Client: The target is the (S)-ureidoglycine aminohydrolase cupin domain-containing protein from Streptosporangiales.

Target sequence: MTMTHLEDAVTTQLPASTPKSTSLSDQREATLPVWSAGTVETGVWECEPGVFTTARNGSHEICQILAGSATLTGEDGQVVRLVPGSIVVLPDGWKGSWRVHESLRKTYVIVHVSRDDADNVRLAAKRLP

Starting minibinder: MNSMEEAMKKFEERQAKARKAERRYKRLMRYIAKHVKDPKKREELMEEAFEEFFEEMGKIQPY

Structure prediction before any mutation:
């Protein structure tokens, strides 16, 4: 196994943008996938100003903001502002909205929990008896 | 193929699935608009279709 290296996520050029399907304001987004293995993916992402919604379905997401700014509003009413340097974790099942004020760039780590939910239940059952 | 190229290939496969899901959603919305005449029922069905699409996209494009 060899390391994967992206020297500068802040300034790297991303692939051509595409329409963001969950946008309420016709935002475009761009993604540079960097590495994936098993249930983990990581890369760099950027999105235009505007509003889009998110419904996490089968994965957790860890984000570190590199540039721009946004306000996140969760369905539970929690509101946070993201700026360069912010870390936010969106656990599986989280729903909410992103209001992007300035073109937002982040690194992301996606941890999938698909069939692993069944495995986690089996491990918990073993520990209980 | 290096690890970044592998990651890009997997991403592109997800994008293809996303485009198919969006096309199916748009066809369903057109069908509801054409065949469901009761405005209240039509609105209800469109909201349900949209919610299902949003949840599906959260699975396909978790970025």
């Amino acid at each position: 196994m060899t390391m994967t290296h992206l020297e500068d996520a802040v300034t790297t050029q991303l692939p051509a943008s595409t329409p963001k399907s969950t946008s309420l304001s016709d935002q475009r987004e761009a993604t540079l996938p960097v590495w994936s293995a098993g249930t983990v993916e990581t890369g760099v992402w950027e999105c235009e100003p505007g509003v889009f919604t998110t419904a996490r379905n089968g994965s957790h997401e860890i984000c570190q903001i590199l540039a721009g700014s946004a306000t996140l509003t969760g369905e539970d009413g929690q509101v946070v502002r993201l700026v360069p340097g912010s870390i936010v974790v969106l656990p599986d099942g989280w729903k909410g909205s992103w209001r992007v004020h300035e073109s937002l760039r982040k690194t992301y780590v996606i941890v999938h929990v698909s069939r692993d939910d069944a495995d986690n239940v089996r491990l918990a059952a073993k520990r209980l008896p | 193929m290096n690890s970044m190229e592998e990651a890009m290939k997997k991403f592109e496969e997800r994008q293809a699935k996303a485009r198919k899901a969006e096309r199916r959603y748009k066809r369903l919305m057109r069908y509801i608009a054409k065949h469901v005449k009761d405005p209240k029922k039509r609105e209800e069905l469109m909201e349900e279709a949209f919610e299902e699409f949003f949840e599906e996209m959260g699975k396909i494009q978790p970025y």

Consultant: All structures and outcomes here are model predictions, and none has been tested by experiment.

Client: What does E55->L do in the binder's second helix?

Consultant: Predicted binding is improved. The starting design has no reliable docked position, whereas L55 now forms a backbone hydrogen bond with target N57. That bond does not require leucine, so the benefit may come from replacing a charge with a nonpolar side chain. This design becomes the parent.

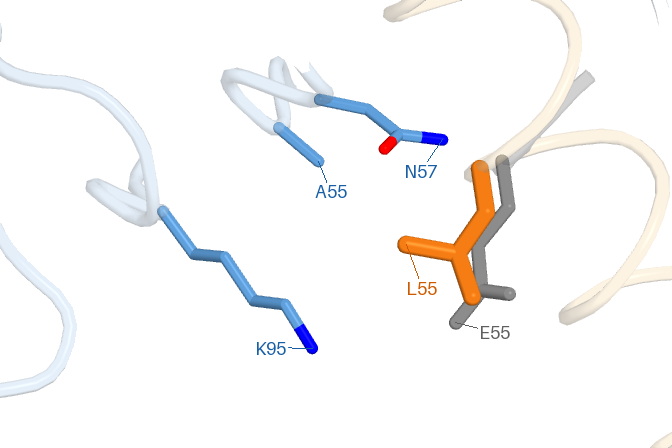
Binder E55->L near target A55, N57 and K95, with the old side chain gray, the new one orange and target residues blue. Dashes in these pictures mark polar contacts in a single prediction; the text goes by what most predictions agree on, which may be fewer bonds.

Client: What about F53->H + M57->I + K59->R, in the same helix?

Consultant: This design is superior by the score, and all three substitutions carry forward. F53 grazes target S21, while H53 has no lasting contact. I57 brushes target S21 and T22 as methionine does, and R59 rests against target N57 like the lysine. Binder E22 loses a hydrogen bond to target S21, and binder L28 and I32 leave target L128. These contacts do not explain the gain.

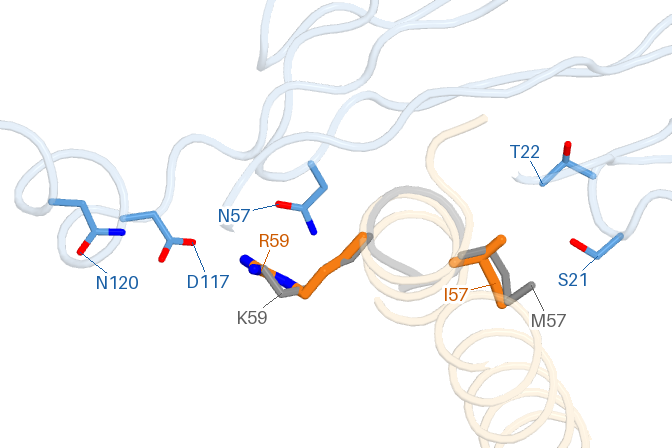
Binder K59->R and M57->I with target S21, T22, N57, D117 and N120.

Client: And F54->V?

Consultant: It is predicted to bind more tightly, so V54 stays. Valine lies against the same target residues as phenylalanine: T22, T53, T54 and A55. New packing appears between binder M4, E22 and F50 and target T4, S21 and T53, respectively. The smaller side chain may let the helices settle closer.

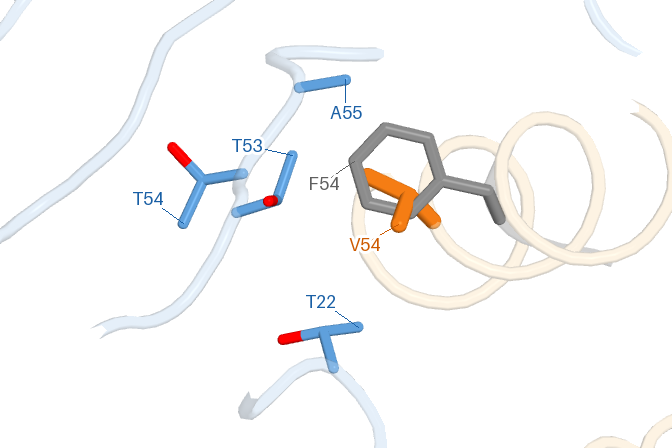
Binder F54->V with target T22, T53, T54 and A55.

Client: How does Q15->M + M46->K + F50->Y fare?

Consultant: Predicted binding improves, making this the parent. Y50 keeps phenylalanine's packing against target T22, L24 and T53, and adds hydrogen bonds to the T22 and T53 backbones and the T53 side chain. Binder position 15 only skims target T18 either way, and 46 has no persistent contact. Binder K10 loses its bond to the target A118 backbone. The tyrosine hydroxyl is a plausible contributor, though the three substitutions are not separated.

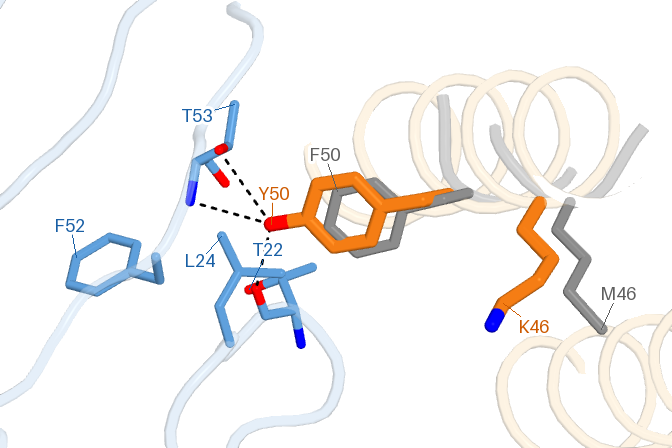
Binder F50->Y and M46->K with target T22, L24, F52 and T53.

Client: What happens with M15->A + Y25->W + R59->K?

Consultant: Predicted binding is essentially unchanged, and the parent stays. A15 gives up a faint contact with target T18, while W25, like tyrosine, just reaches target S21. K59 remains against target N57 and adds a salt bridge to D117. Binder R14 gains a bond to the target A118 backbone, but Y50 loses one to the T53 backbone. Gains and losses may cancel.

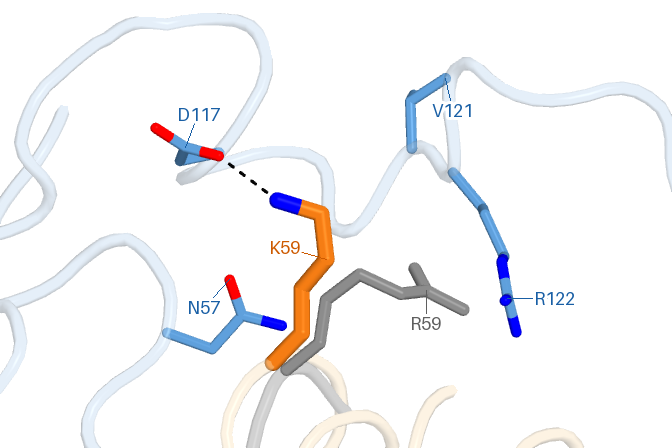
Binder R59->K with target N57, D117, V121 and R122.

Client: What does F11->H do in the first helix?

Consultant: It is expected to give a stronger binder, and H11 is kept. Both rings sit against target T31 and P33, and binder Y63 now also meets target I110. A smaller, more polar ring may suit this partly polar patch, though the local contacts show no difference.

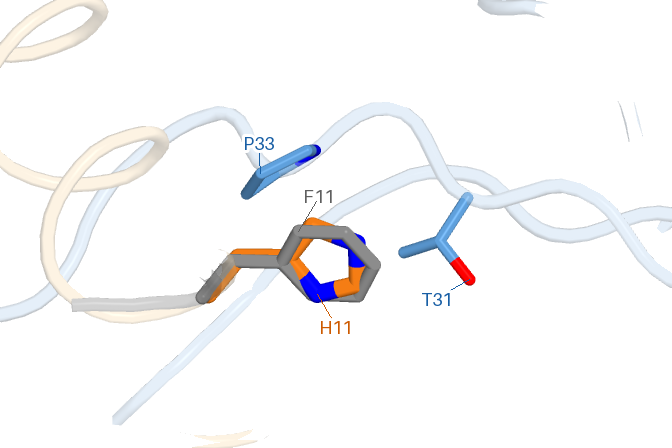
Binder F11->H with target T31 and P33.

Client: And E22->I + L55->A + I57->F?

Consultant: Predicted binding is sharply reduced. L55 packs against target N57 and bonds to it through the backbone, whereas A55 only grazes target A55 and N57. Binder positions 22 and 57 still meet target S21 and T22, respectively, and binder A7 gains contact with target V34. Losing leucine's grip is a likely cause, but the other substitutions could contribute.

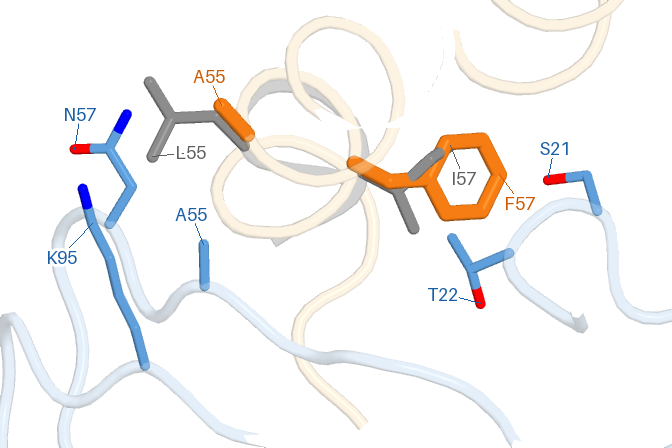
Binder L55->A and I57->F with target S21, T22, A55, N57 and K95.

Client: What about A7->E?

Consultant: It is inferior by the score. Glutamate keeps alanine's contacts with target P33 and W35 and adds hydrogen bonds to S36, with some new packing elsewhere. However, binder S3, R14 and K17 lose their hydrogen bonds to target T4, H112 and the N120 backbone, respectively. The longer side chain may shift the first helix, costing more than it gains.

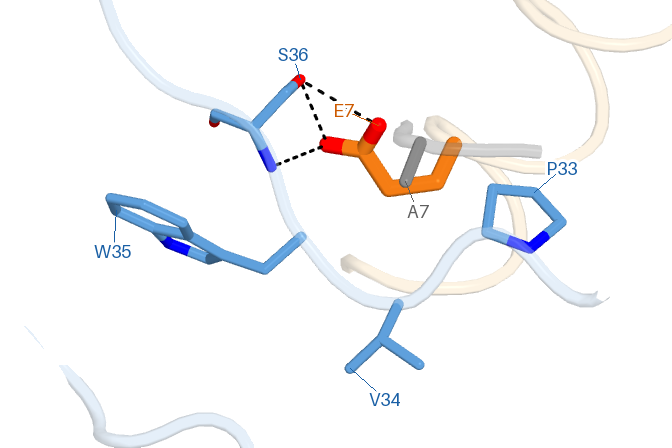
Binder A7->E with target P33, V34, W35 and S36.

Client: What does H53->F do?

Consultant: The design is predicted to bind more weakly. In the current parent, H53 both touches and hydrogen-bonds to target S21. Phenylalanine lies against S21 and T22 but cannot make that bond, and binder Y50 loses its bond to the target T53 backbone. A polar ring seems better matched to the serine.

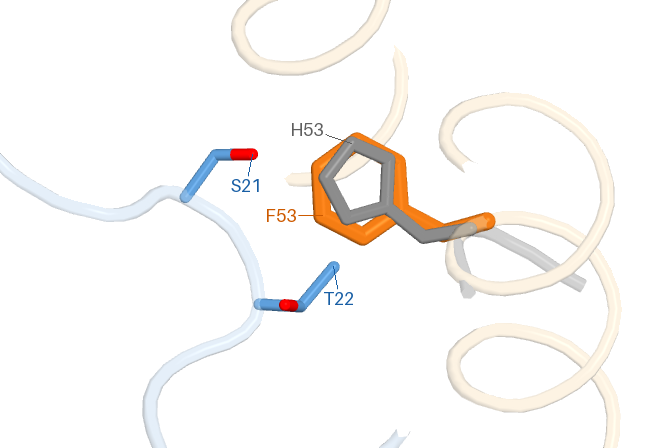
Binder H53->F with target S21 and T22.

Client: And I60->H?

Consultant: It is predicted to impair binding severely. I60 has only a glancing contact with target N120, and histidine has no stable one. Binder Y63 gains target W45, but binder K17 and Y50 lose bonds to the target N120 and T53 backbones. So small a direct contact hardly explains the drop; isoleucine may support the binder's own shape.

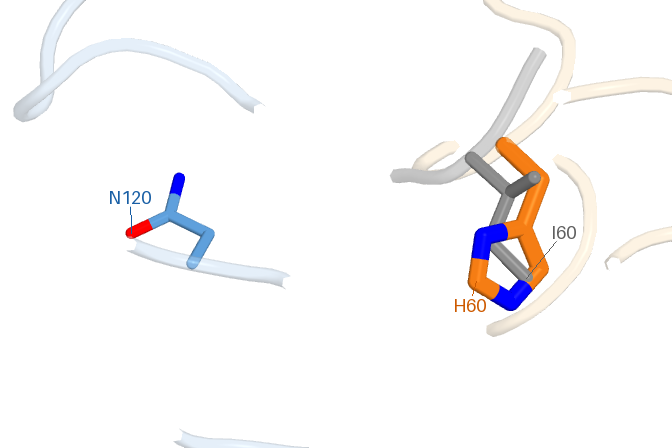
Binder I60->H with target N120.

Client: How does Y50->E + L55->E + R59->D turn out?

Consultant: This is expected to be a much weaker binder. E50 loses all of tyrosine's packing and hydrogen bonds. E55 keeps the backbone bond to target N57 and trades packing there for a salt bridge with target K95. D59 still meets N57 but loses arginine's contacts with target N120 and R122. Binder R14, K17 and H53 also lose hydrogen bonds, and new contacts from binder I57 and Y63 do not appear to compensate.

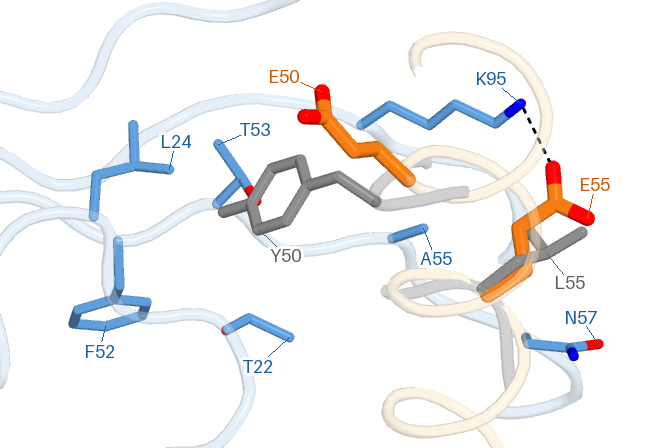
Binder Y50->E and L55->E with target T22, L24, F52, T53, A55, N57 and K95.

Client: What about Y50->E alone?

Consultant: Predicted binding falls steeply. Tyrosine packs against target T22, L24 and T53 while bonding to both threonines; glutamate holds none of them. Binder H53 also leaves target S21, and R14 loses its bond to target H112. This substitution is enough for a large loss, suggesting that the site needs the ring and that polarity alone cannot serve.

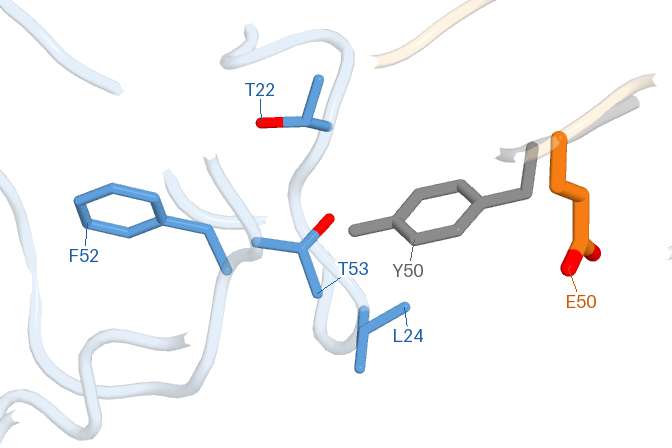
Binder Y50->E with target T22, L24, F52 and T53.

Client: What does Y63->H do at the binder's C-terminus?

Consultant: Predicted binding is reduced. Tyrosine spans target T31, Y108 and I110, while histidine reaches only T31 and Y108. Binder K17 also loses its bond to the target N120 backbone. The smaller ring probably covers this largely hydrophobic patch less well.

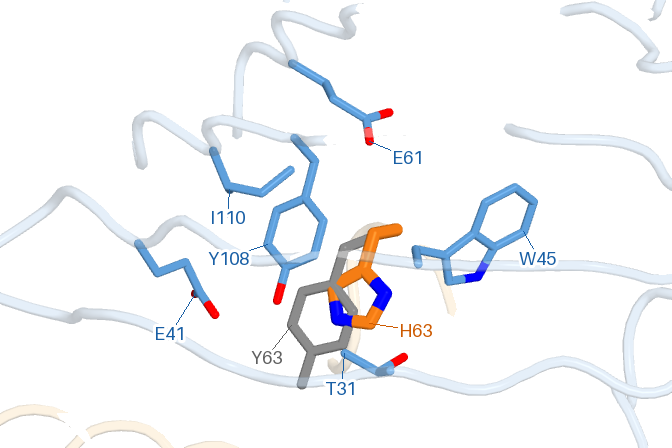
Binder Y63->H with target T31, W45, Y108 and I110.

Client: And R14->N?

Consultant: The design is far inferior by the score. R14 forms a salt bridge with target E41 and hydrogen bonds to H112 and the D117 and A118 backbones. Short, neutral asparagine maintains none of these. Binder K17 loses its N120 bond too, and Y63 exchanges target I110 for W45. Arginine's reach, charge and multiple donors appear to tie this region together.

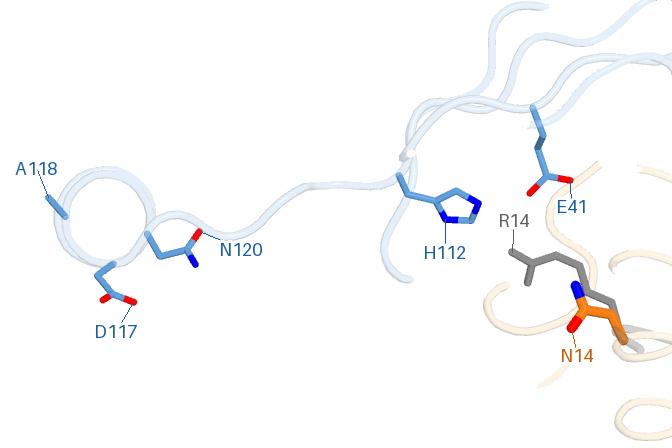
Binder R14->N with target E41, H112, D117, A118 and N120.

Client: How does Y63->L compare with the parent?

Consultant: It is expected to bind more weakly. Leucine retains tyrosine's contacts with target T31, Y108 and I110 and adds W45, although binder K17 again loses its N120 bond. Taken with histidine, this suggests a preference for tyrosine's size and shape that the list of neighbors does not capture.

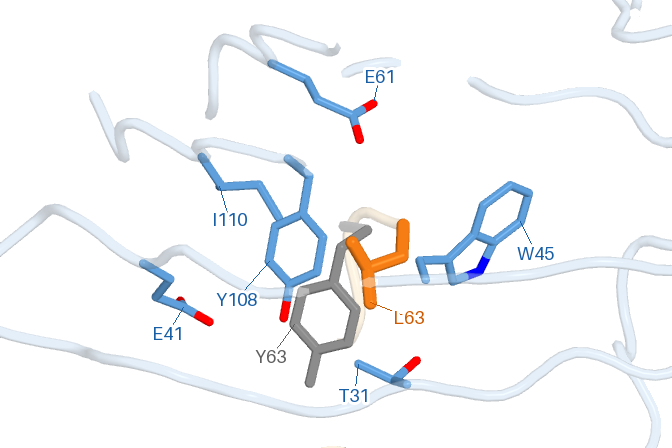
Binder Y63->L with target T31, W45, Y108 and I110.

Client: What about P62->A?

Consultant: Predicted binding is greatly reduced. Alanine preserves proline's backbone bond to target R56 and its packing against I110. However, neighboring binder Y63 loses target T31 and I110, and K17 loses its N120 bond. Proline's rigid ring probably holds the tail in position.

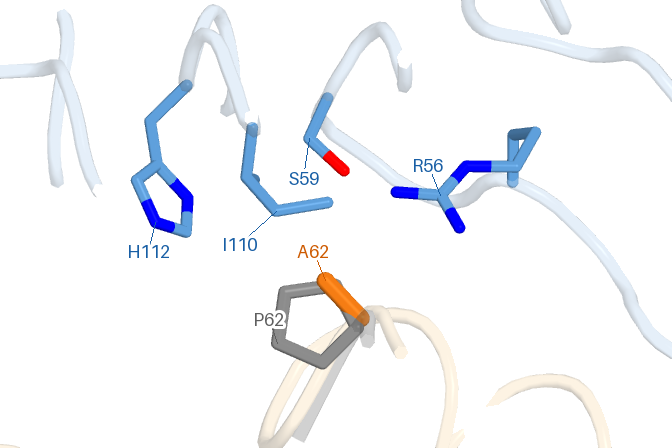
Binder P62->A with target R56, S59, I110 and H112.

Client: And A7->L?

Consultant: This substitution is predicted to impair binding. Leucine adds target V34 to alanine's P33 and W35 contacts, and binder Y63 gains a backbone bond to target K106. But binder M4 loses V34, while S3 and R14 lose bonds to target T4 and H112. Glutamate costs those same bonds, so the trouble is probably bulk.

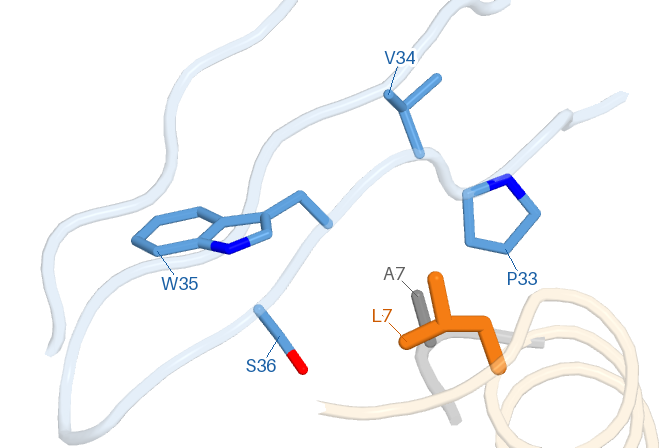
Binder A7->L with target P33, V34, W35 and S36.

Client: What does R59->K do on its own?

Consultant: It is expected to make a weaker binder. R59 lies against target N57 and R122, despite the latter's like charge, and hydrogen-bonds to N120. Lysine keeps only N57, without the D117 salt bridge seen in the earlier combination. Binder R14 and K17 also lose bonds to target H112 and N120. Arginine's broad guanidinium group seems to offer more than charge alone.

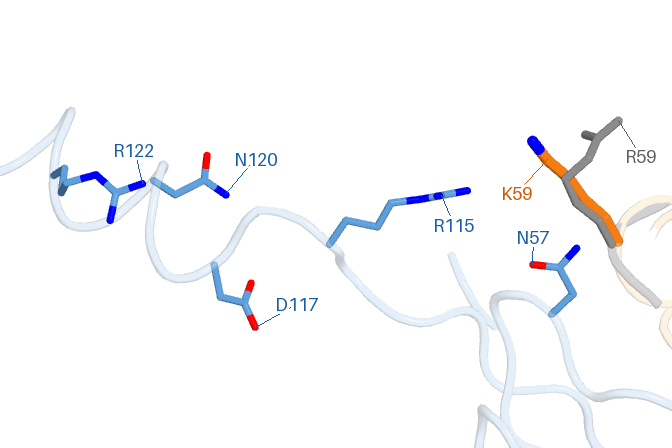
Binder R59->K with target N57, R115, D117, N120 and R122.

Client: Which design is best overall?

Consultant: The parent established by F11->H, which is predicted to bind far more tightly than the start and has a confidently modelled interface. It carries F11->H + Q15->M + M46->K + F50->Y + F53->H + F54->V + E55->L + M57->I + K59->R.

Final sequence: MNSMEEAMKKHEERMAKARKAERRYKRLMRYIAKHVKDPKKREELKEEAYEEHVLEIGRIQPY

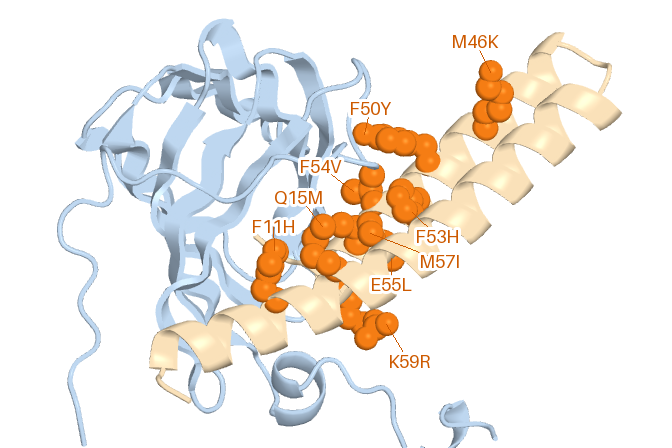
The final complex, with the target pale blue, the binder pale orange and side chains that differ from the start as orange spheres.

Client: What does this target want from a binder?

Consultant: The predictions favor two anchors: arginine at binder 14, reaching target E41, H112 and the D117 and A118 backbones, and tyrosine at 50, packing and bonding around target T22, L24 and T53. In the first helix, they favor small alanine at 7 against target P33 and W35, and histidine at 11 against T31 and P33. In the second, they favor histidine at 53 for target S21, compact valine at 54, leucine at 55 and arginine at 59 beside target N57, and isoleucine at 60. The tail does best with rigid P62 and aromatic Y63 against target I110.

They argue against bulk at 7, glutamate at 50, a short neutral residue at 14, histidine at 60 and alanine at 62. Extra local contacts are no guarantee of tighter predicted binding when hydrogen bonds elsewhere are lost.